# Swapping side chains in a minibinder against PstB 3

The target is phosphate import ATP-binding protein PstB 3.

Target sequence: MGKIVVEDLDLFYGNFQALKKINVAFKEHEITALIGPSGCGKSTLLKTLNRMNDLVEGCHIKGTIRLDGEDIYGNMDINLLRKRVGMVFQKPNPFPMSIYDNVAFGARTHGIRSKAALDEIVERSLKGAAIWDEVKDRLKKSALGMSGGQQQRLCIARALAVEPEVLLMDEPTSALDPISTAKVEELAAELKKDYTIVIVTHNMQQALRISDRTAFFLLGEMVEFGETEKLFSMPQDKRTEDYITGRFG

Starting binder: SLEKIEKRLDELEEKHFKKFQKKMEKVEKKFNKGGEELSDELEDKRFRIFEKLLDKFWKNVFEELKKQ

Here is the predicted structure of the unmutated complex.
């Protein structure tokens, strides 16, 4: 049923339990929003889906996470997992390289060296991130000269270049102006036609505008999960209602 | 608390990513003097260096996190 299925997930940073019995599924061709107050576990869960938080010493889990039925903590190659499940970070993090080299980086790392193949990947990825027309005449220029909104769409293009199946976005618009935010939201709506998208956001209106399903987290637990419009209009848990209406501190 | 752990990790990621960017910038300048296209061998060497710098970036984040 789901592209990623999380079952009875407990996650520990050493002796501290950060996630408590999380059960959630992320479907193909949907945007799922993870919401909740600072420190609720939403970012920790997001990073767990491609095992980015393996890099924290002492991080371990109980329960399972399956990608297309394959346990990501089982025999799956971590490099293959991270190719299949891409990450877009809160602050735009372009490499101090040309626009071309930023997008081609993953393809080069995976052994693609033909200029014709790299050119095709770069053009396709920049078109897929809705930025090709803005940068096609300056591909050899540094990515650091771009606006923050352009840099974020470039980072999305870089993630797309290795042809992932899932896109994880950690507050992808929090550092952007409203015009750039709208462009990234429109891009996400287009990308969900081909990808599974999971977004962490603190912006309730953004979750309502773009997501199909929403999960509310509090103190390491998933309190409520469901269709976004229903969760916002008819929350089932008092804690969800309090958060949405601003009654949480 | 989880809030402190997540905040600290974000701060370390940003700090070390800036260091990584500076190191990449130096490498890029060395390989791209004069604007000439690099041979396939030199391009591969350049990207292998970048891969190693990226791996080291994450290692540095965790070493510093352990010190908390």
């Amino acid at each position: 049923m789901g592209k990623i299925v999380v079952e009875d997930l407990d996650l520990f940073y050493g002796n501290f339990q950060a996630l408590k019995k999380i059960n959630v599924a992320f479907k193909e061709h949907e945007i799922t929003a993870l919401i909740g107050p600072s420190g609720c576990g939403k970012s920790t869960l997001l990073k767990t889906l491609n095992r980015m938080n393996d890099l924290v010493e002492g991080c371990h889990i109980k329960g399972t996470i399956r990608l297309d039925g394959e346990d990501i903590y089982g025999n799956m190659d971590i490099n293959l997992l991270r190719k299949r499940v891409g990450m877009v970070f809160q602050k735009p993090n372009p490499f101090p390289m040309s626009i071309y080299d930023n997008v081609a980086f993953g393809a080069r790392t995976h052994g693609i060296r033909s200029k014709a193949a790299l050119d095709e990947i770069v053009e396709r990825s920049l078109k897929g991130a809705a930025i090709w027309d803005e940068v096609k005449d300056r591909l050899k220029k540094s990515a650091l000269g771009m606006s923050g909104g352009q840099q974020q769409r470039l980072c999305i293009a870089r993630a797309l270049a290795v042809e992932p199946e899932v896109l994880l976005m950690d507050e992808p618009t929090s550092a952007l102006d409203p015009i750039s935010t709208a462009k990234v939201e429109e891009l996400a709506a287009e990308l969900k036609k081909d990808y599974t998208i999971v977004i962490v956001t603190h912006n309730m209106q953004q979750a309502l505008r773009i997501s199909d399903r929403t999960a509310f987290f509090l103190l390491g637990e998933m309190v409520e999960f469901g269709e976004t419009e229903k969760l916002f209009s008819m929350p089932q848990d008092k804690r969800t209602e309090d958060y949405i209406t601003g009654r949480f501190g | 608390s989880l809030e402190k752990i997540e905040k600290r990790l974000d701060e370390l990621e940003e700090k070390h990513f800036k260091k990584f960017q500076k190191k990449m910038e130096k490498v890029e300048k060395k390989f791209n003097k004069g604007g000439e296209e690099l041979s396939d061998e030199l391009e591969d060497k350049r990207f292998r260096i970048f891969e190693k710098l990226l791996d080291k970036f994450w290692k540095n984040v965790f070493e510093e996190l352990k010190k908390q």

All structures and binding outcomes here are computed predictions, and none has been checked by experiment.

## Variant 1: E28->D + R46->I

This pair of swaps is predicted to be harmful compared with the starting design, our first reference. In that design, binder E28 on helix 1 sits near a like charge, target D101, while binder R46 on helix 2 forms a salt bridge with the same aspartate. Isoleucine cannot replace that bridge, which may explain the setback. The variant has no reliably modelled pose, so its new contacts are unknown, and the reference stays.

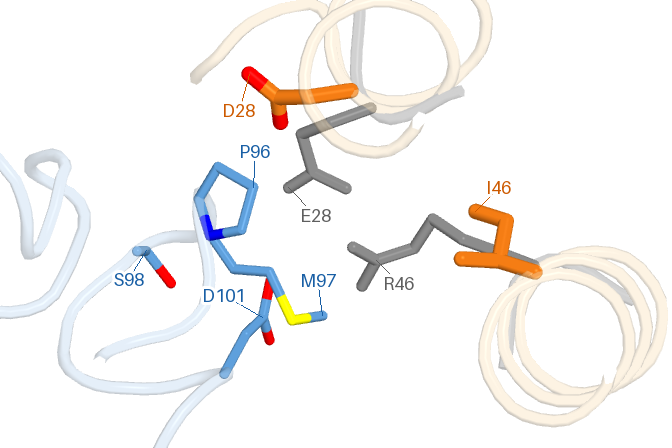
E28->D + R46->I laid onto the earlier design's pose, with old side chains in gray, new ones in orange, and target P96, M97, S98 and D101 in blue. The close-ups each come from a single predicted structure, whose polar contacts are dashed; some don't hold up in repeat predictions, and the text doesn't count them.

## Variant 2: F50->I + F57->M

With these two swaps on helix 2, the design is predicted to bind better. Binder I50 rests against target M97 and F105, as the phenylalanine did, so a branched aliphatic side chain can also cover this hydrophobic patch. Binder position 57 makes no steady target contact before or after. The contacts do not explain the gain or show which swap supplies it. Both enter the new reference.

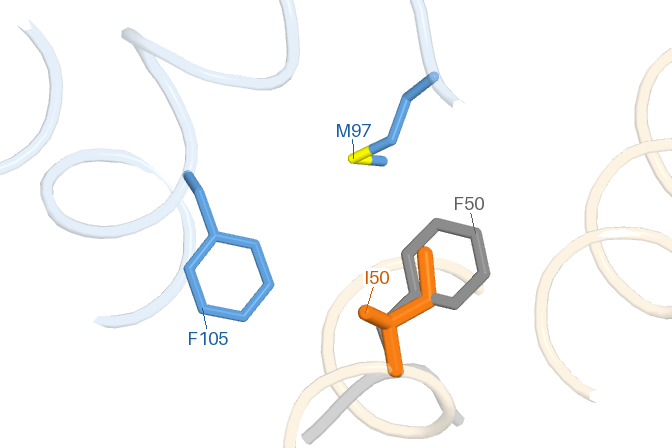
F50->I beside target M97 and F105.

## Variant 3: E6->Y + K66->Y

The two tyrosines together are predicted to be harmful. Binder E6, on helix 1, hydrogen bonds to the backbone and side chain of target T44. Y6 loses the backbone bond and lies against target G39, G41 and T44. Near the end of helix 2, Y66 trades the lysine's salt bridge with target E57 for broader packing, including target Y13 and V56, and hydrogen bonds to the target backbone at N53 and C59.

Elsewhere, binder E3 leaves target G39 and binder F62 leaves target L55. Touching more residues with the new side chains is evidently not enough, and neither swap is kept.

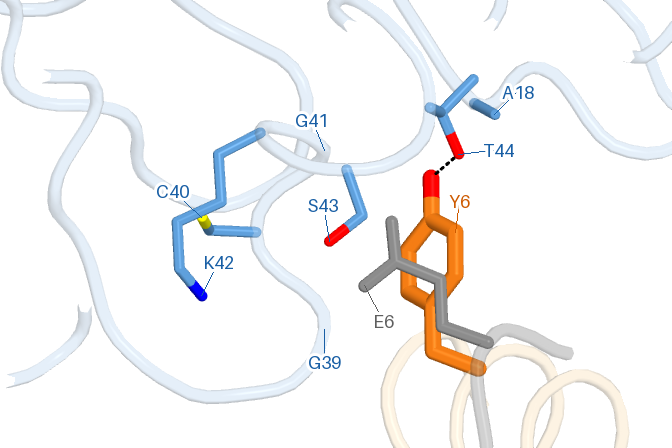
E6->Y with target A18 and the stretch from G39 to T44.

## Variant 4: D40->E + R46->A

This variant is predicted to bind far worse and is dropped. On helix 2 of the reference, D40 only grazes target R108, whereas R46 pairs with target D101. The variant cannot be placed on the target with confidence. Both variants lacking R46 share this problem, which suggests that its salt bridge matters, although each carries a second swap.

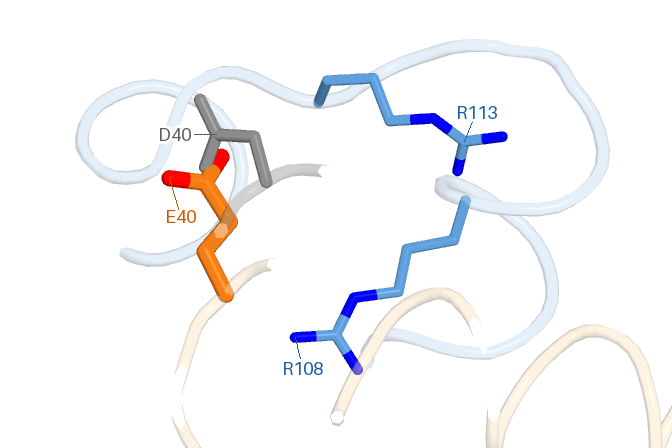
D40->E near target R108 and R113.

## Variant 5: E25->N + L54->F + K66->E

Together, these swaps are predicted to be harmful. Binder N25 still touches target P96, and binder F54, like the leucine, touches target F95. The clearest chemical change is at binder position 66, where a salt bridge with target E57 gives way to two neighbouring negative charges. Repulsion may outweigh the new hydrogen bonds to the target backbone, from binder E66 to E57 and from binder E6 to G39. The reference is unchanged.

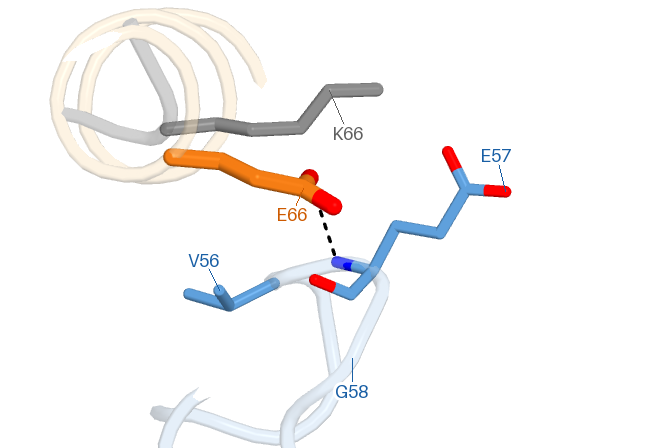
K66->E alongside target V56, E57 and G58.

## Variant 6: E6->Q + L54->F

The pair is predicted to be very harmful, and neither swap is retained. No dependable pose emerges to compare with the reference, where binder E6 bonds to target T44 and binder L54 meets target F95.

Target G39 to T44 has the sequence of a phosphate-binding loop, a motif whose backbone NH groups typically welcome an anion. Glutamine keeps glutamate's shape but lacks its charge, a plausible cost here. However, F54 has now appeared in two setbacks, so its bulk is also a suspect.

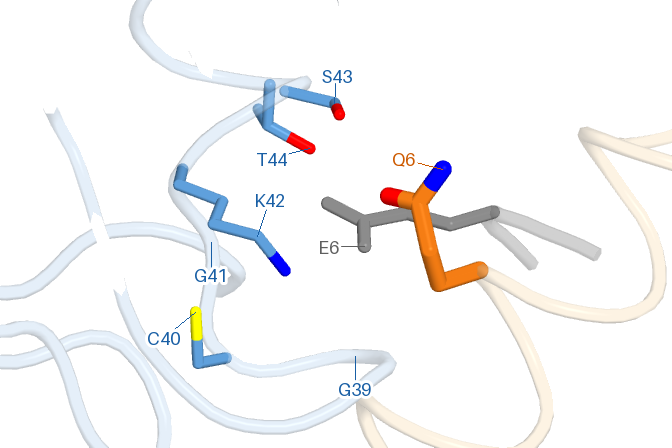
E6->Q beside target residues G39 through T44.

## Variant 7: M24->W + D40->W

With two added tryptophans, the design is predicted to bind worse. In the reference, M24 on helix 1 lies across target F95, P96 and M97, while binder D40 scarcely reaches target R108. A rigid indole may be too large for the space that flexible methionine occupies, but the variant's placement is too uncertain to show this. Both swaps are discarded.

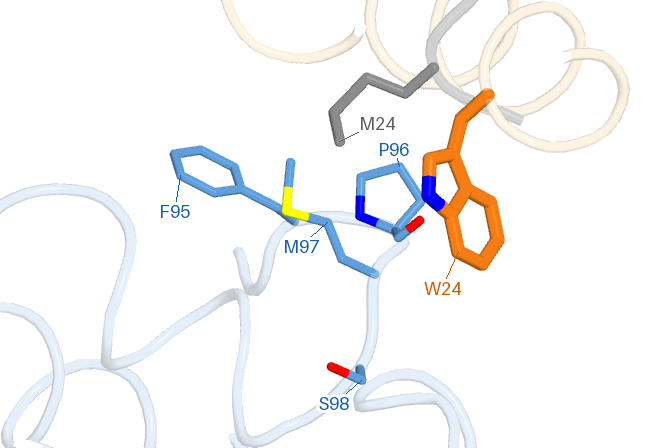
M24->W with target F95, P96, M97 and S98.

## Variant 8: L2->I + E25->T + F47->L

This combination is predicted to be harmful. Binder I2 preserves the leucine's contacts with target F16, A18 and G39, but binder T25 keeps only a faint touch on target P96. On helix 2, F47 spans target M97, D101, F105 and R108, while L47 reaches only F105 and R108.

Binder L9 also loses target K47, and binder M24 loses target F95. Target R108 gains a salt bridge from binder E43 but comes near the like charge of binder R46. Thinner packing overall is a reasonable explanation, and the reference stands.

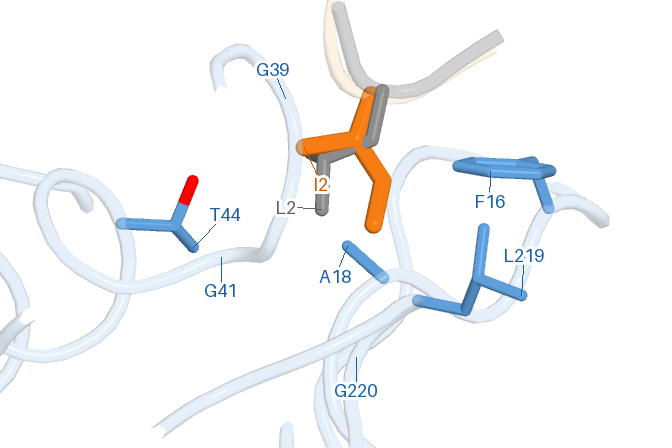
L2->I among target residues including F16, A18, G39 and G41.

## Variant 9: F47->H

On its own, this swap is predicted to be harmless, with no clear gain. Binder H47 stays against target F105 and R108, gives up M97 and D101, and hydrogen bonds to the backbone and side chain of target T109. Binder E51 also bonds to T109, while binder M24 loses target F95 and M97. New polar contacts seem to offset the lost packing. The reference keeps F47.

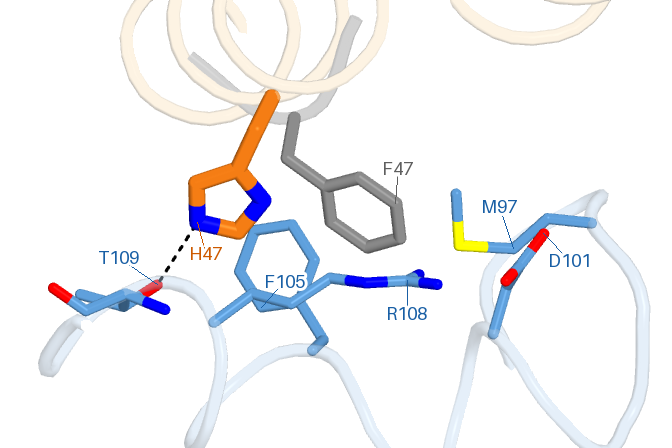
F47->H with target M97, D101, F105, R108 and T109.

## Variant 10: E43->Q + E51->K

These helix 2 swaps are predicted to be helpful, and both are carried forward. Binder position 43 only brushes target R108 with either side chain. Binder E51 rested on target T109, whereas K51 rests on target F105, where the hydrocarbon part of lysine may suit the aromatic ring. The pair also makes the binder's net charge more positive. Packing or charge could be responsible, and the two swaps cannot be separated here.

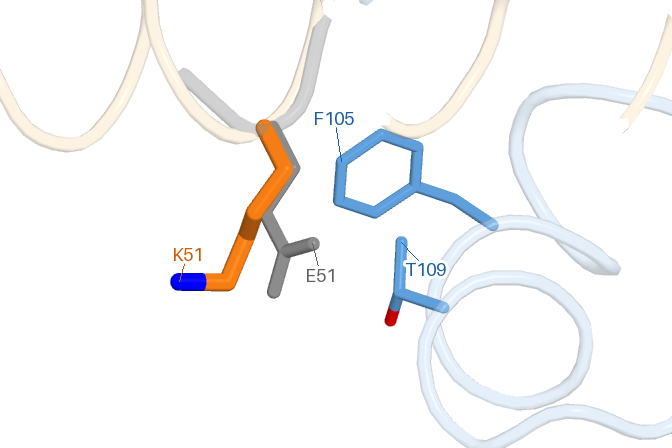
E51->K next to target F105 and T109.

## Variant 11: K66->S

The serine variant is predicted to bind better and becomes the reference. Binder S66 remains against target E57, replacing the salt bridge with a hydrogen bond to that residue's backbone. Since this swap comes alone, it earns the credit.

A short side chain may make its bond with less loss of freedom than a long, flexible lysine. Binder E66 reached the same backbone in variant 5, but brought a negative charge that serine avoids.

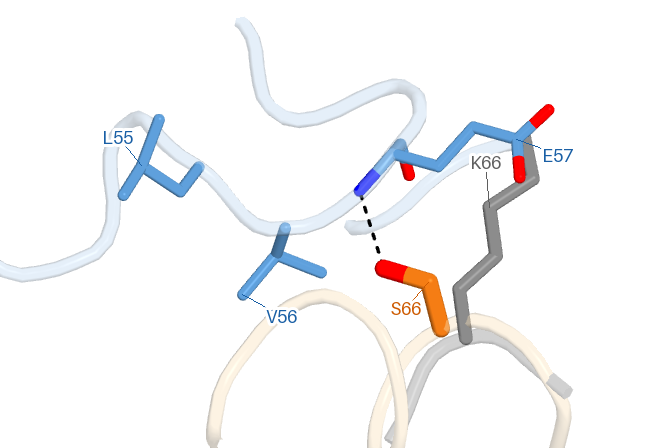
K66->S beside target L55, V56 and E57.

## Variant 12: L2->V + E6->Y

These helix 1 swaps are predicted to be strongly harmful. The shorter binder V2 retains target F16, A18 and G39 but loses G41. Binder Y6 lies against target G39, S43 and T44 and, like the glutamate, bonds to both the backbone and side chain of T44. Binder E3 loses target G39, and binder S66 loses its bond to the target backbone.

Keeping the T44 hydrogen bonds does not rescue this variant, which fits a need for negative charge at binder position 6. Neither swap is adopted.

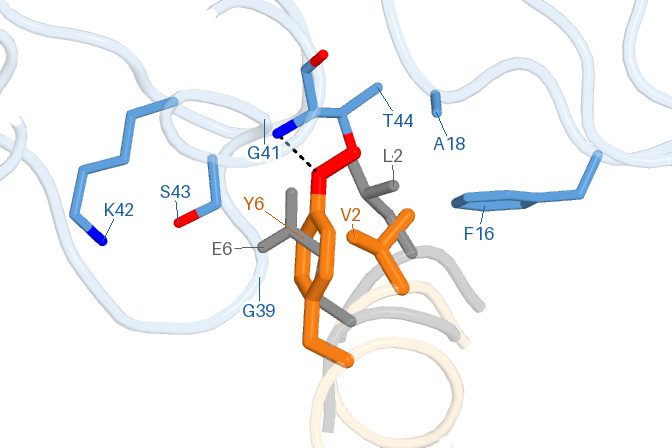
L2->V + E6->Y with target residues including F16, A18, G39 and T44.

## Variant 13: E6->W + Q43->N

Here the design is predicted to bind much worse, so the reference holds. Binder N43, like Q43, hardly touches target R108. Binder W6 lies against target T44 and K47 and keeps a hydrogen bond to T44, but loses the glutamate's backbone bond. Nearby packing shifts, with binder L2 moving from target G41 to Y13 and binder I5 leaving target F16. A bulky, neutral ring at the anion-binding loop is the likelier cause, though it is not tested alone.

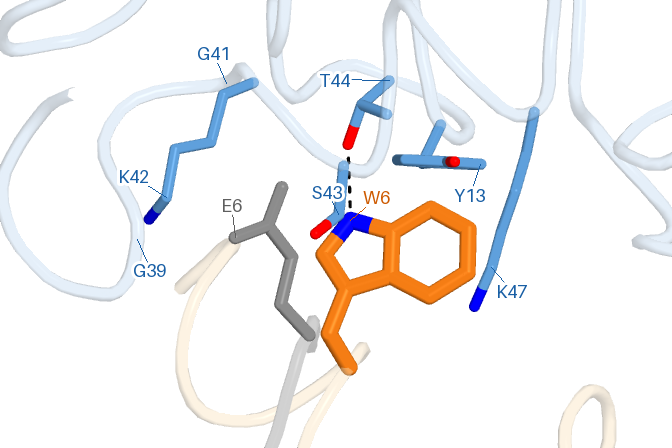
E6->W among target residues including Y13, G39, T44 and K47.

## Variant 14: L9->M + M24->A + D44->E

The three swaps are predicted to be helpful as a set, and all join the reference. Binder M9 keeps the contact with target K47, and binder E44 keeps the salt bridge with target R113. Binder A24 touches only target P96, giving up F95 and M97.

Binder Q21 gains a hydrogen bond to the backbone of target P94, while binder L54 loses target F105. The small alanine may let helix 1 settle against the target loop, consistent with the setback for W24, but no variant isolates this position.

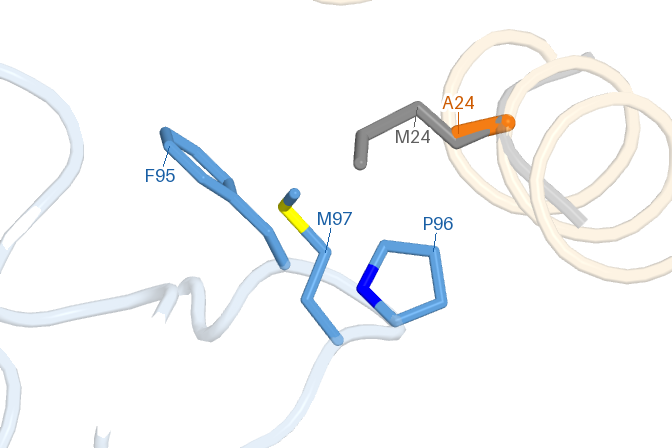
M24->A facing target F95, P96 and M97.

## Variant 15: E28->D

Shortening this side chain is predicted to be harmful. In the current reference, binder E28 lies against target M97, whereas D28 only skims P96 and M97. The charge is the same, so the loss probably reflects reach: glutamate's extra methylene lets it pack where aspartate falls short. E28 stays. This result also cautions against blaming variant 1 entirely on the loss of binder R46.

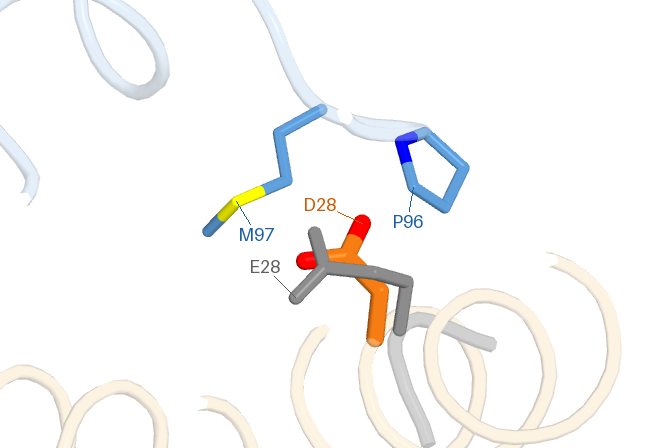
E28->D near target P96 and M97.

## Variant 16: F47->H + L65->F

This variant is predicted to bind about as well as the reference. Binder H47 again exchanges contact with target M97 and D101 for hydrogen bonds to target T109. Near the end of helix 2, F65 keeps the leucine's contact with target V56 and adds Y13. Binder E6 gains a bond to the backbone of target G41, while binder M9 loses target K47. The rearranged contacts bring no clear advantage, and neither swap is kept.

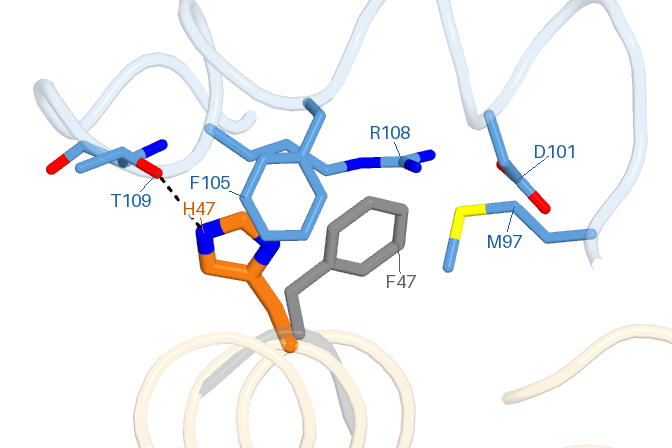
F47->H shown against target M97, D101, F105, R108 and T109.

## Variant 17: F47->H + K56->Q

The pair is predicted to be harmless, without improving on the reference. Binder H47 makes the same trade of packing for hydrogen bonds to target T109, and binder position 56 has no stable target contact as either lysine or glutamine. All three H47 variants come out about level with their references, suggesting that this site accepts either ring. The reference remains as it was.

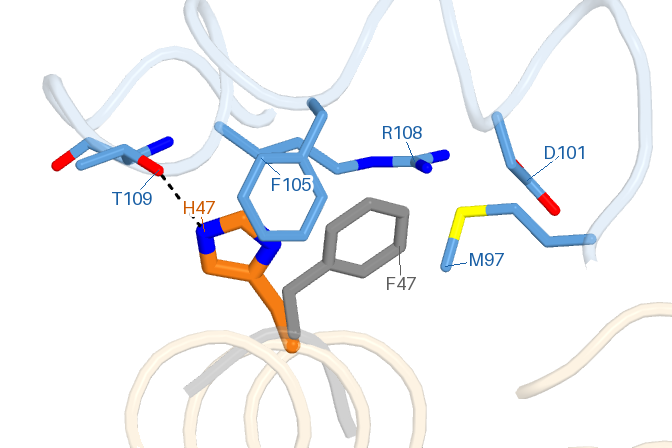
F47->H amid target M97, D101, F105, R108 and T109.

## The resulting design

Variant 14 is the best overall. It is predicted to bind far better than the start, with a confidently modelled interface. It carries L9->M + M24->A + E43->Q + D44->E + F50->I + E51->K + F57->M + K66->S.

Final binder: SLEKIEKRMDELEEKHFKKFQKKAEKVEKKFNKGGEELSDELQEKRFRIIKKLLDKMWKNVFEELSKQ

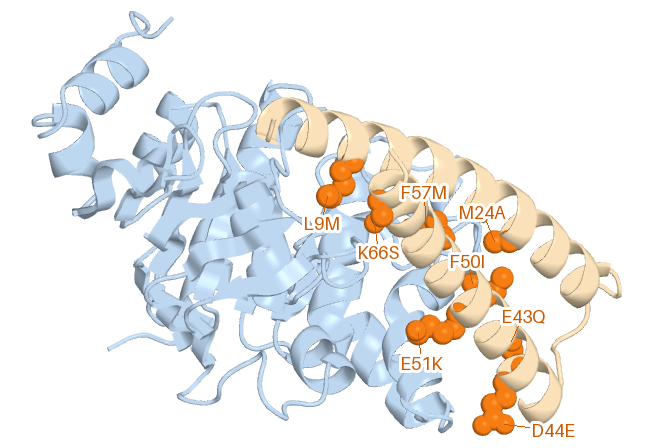
The whole final complex, with the target in pale blue, the binder in pale orange, and side chains that differ from the start as orange spheres.

## What this target wants from a binder

At the start of helix 1, the predictions favor glutamate at binder position 6, bonded to target T44 in the phosphate-binding motif. Every variant replacing it with a neutral residue is predicted to bind worse, although each includes another swap. Beside it, hydrophobic binder L2 and I5 cover target F16. Further along, binder E13 and E14 pair with target K47 and K91, contacts that no swap tests.

Around target P94 to F105, the favored design combines hydrophobic packing from binder F20, I50 and L54 with a backbone hydrogen bond from binder Q21. It has a small alanine at position 24 and the reach of glutamate at 28. Binder position 47 accepts phenylalanine or histidine. Complementary charges border this patch, with binder R46 facing target D101 and binder E44 facing target R113.

Toward the end of helix 2, hydrophobic binder W58, F62 and L65 cover the target loop from M52 to V56. At binder position 66, the predictions favor a small serine that bonds to the backbone of target E57.

They argue most directly against shortening binder E28. With less certainty, because the swaps come in groups, they also disfavor removing the charge of binder E6 or R46, adding bulk at 24 or 54, and placing an acid at 66.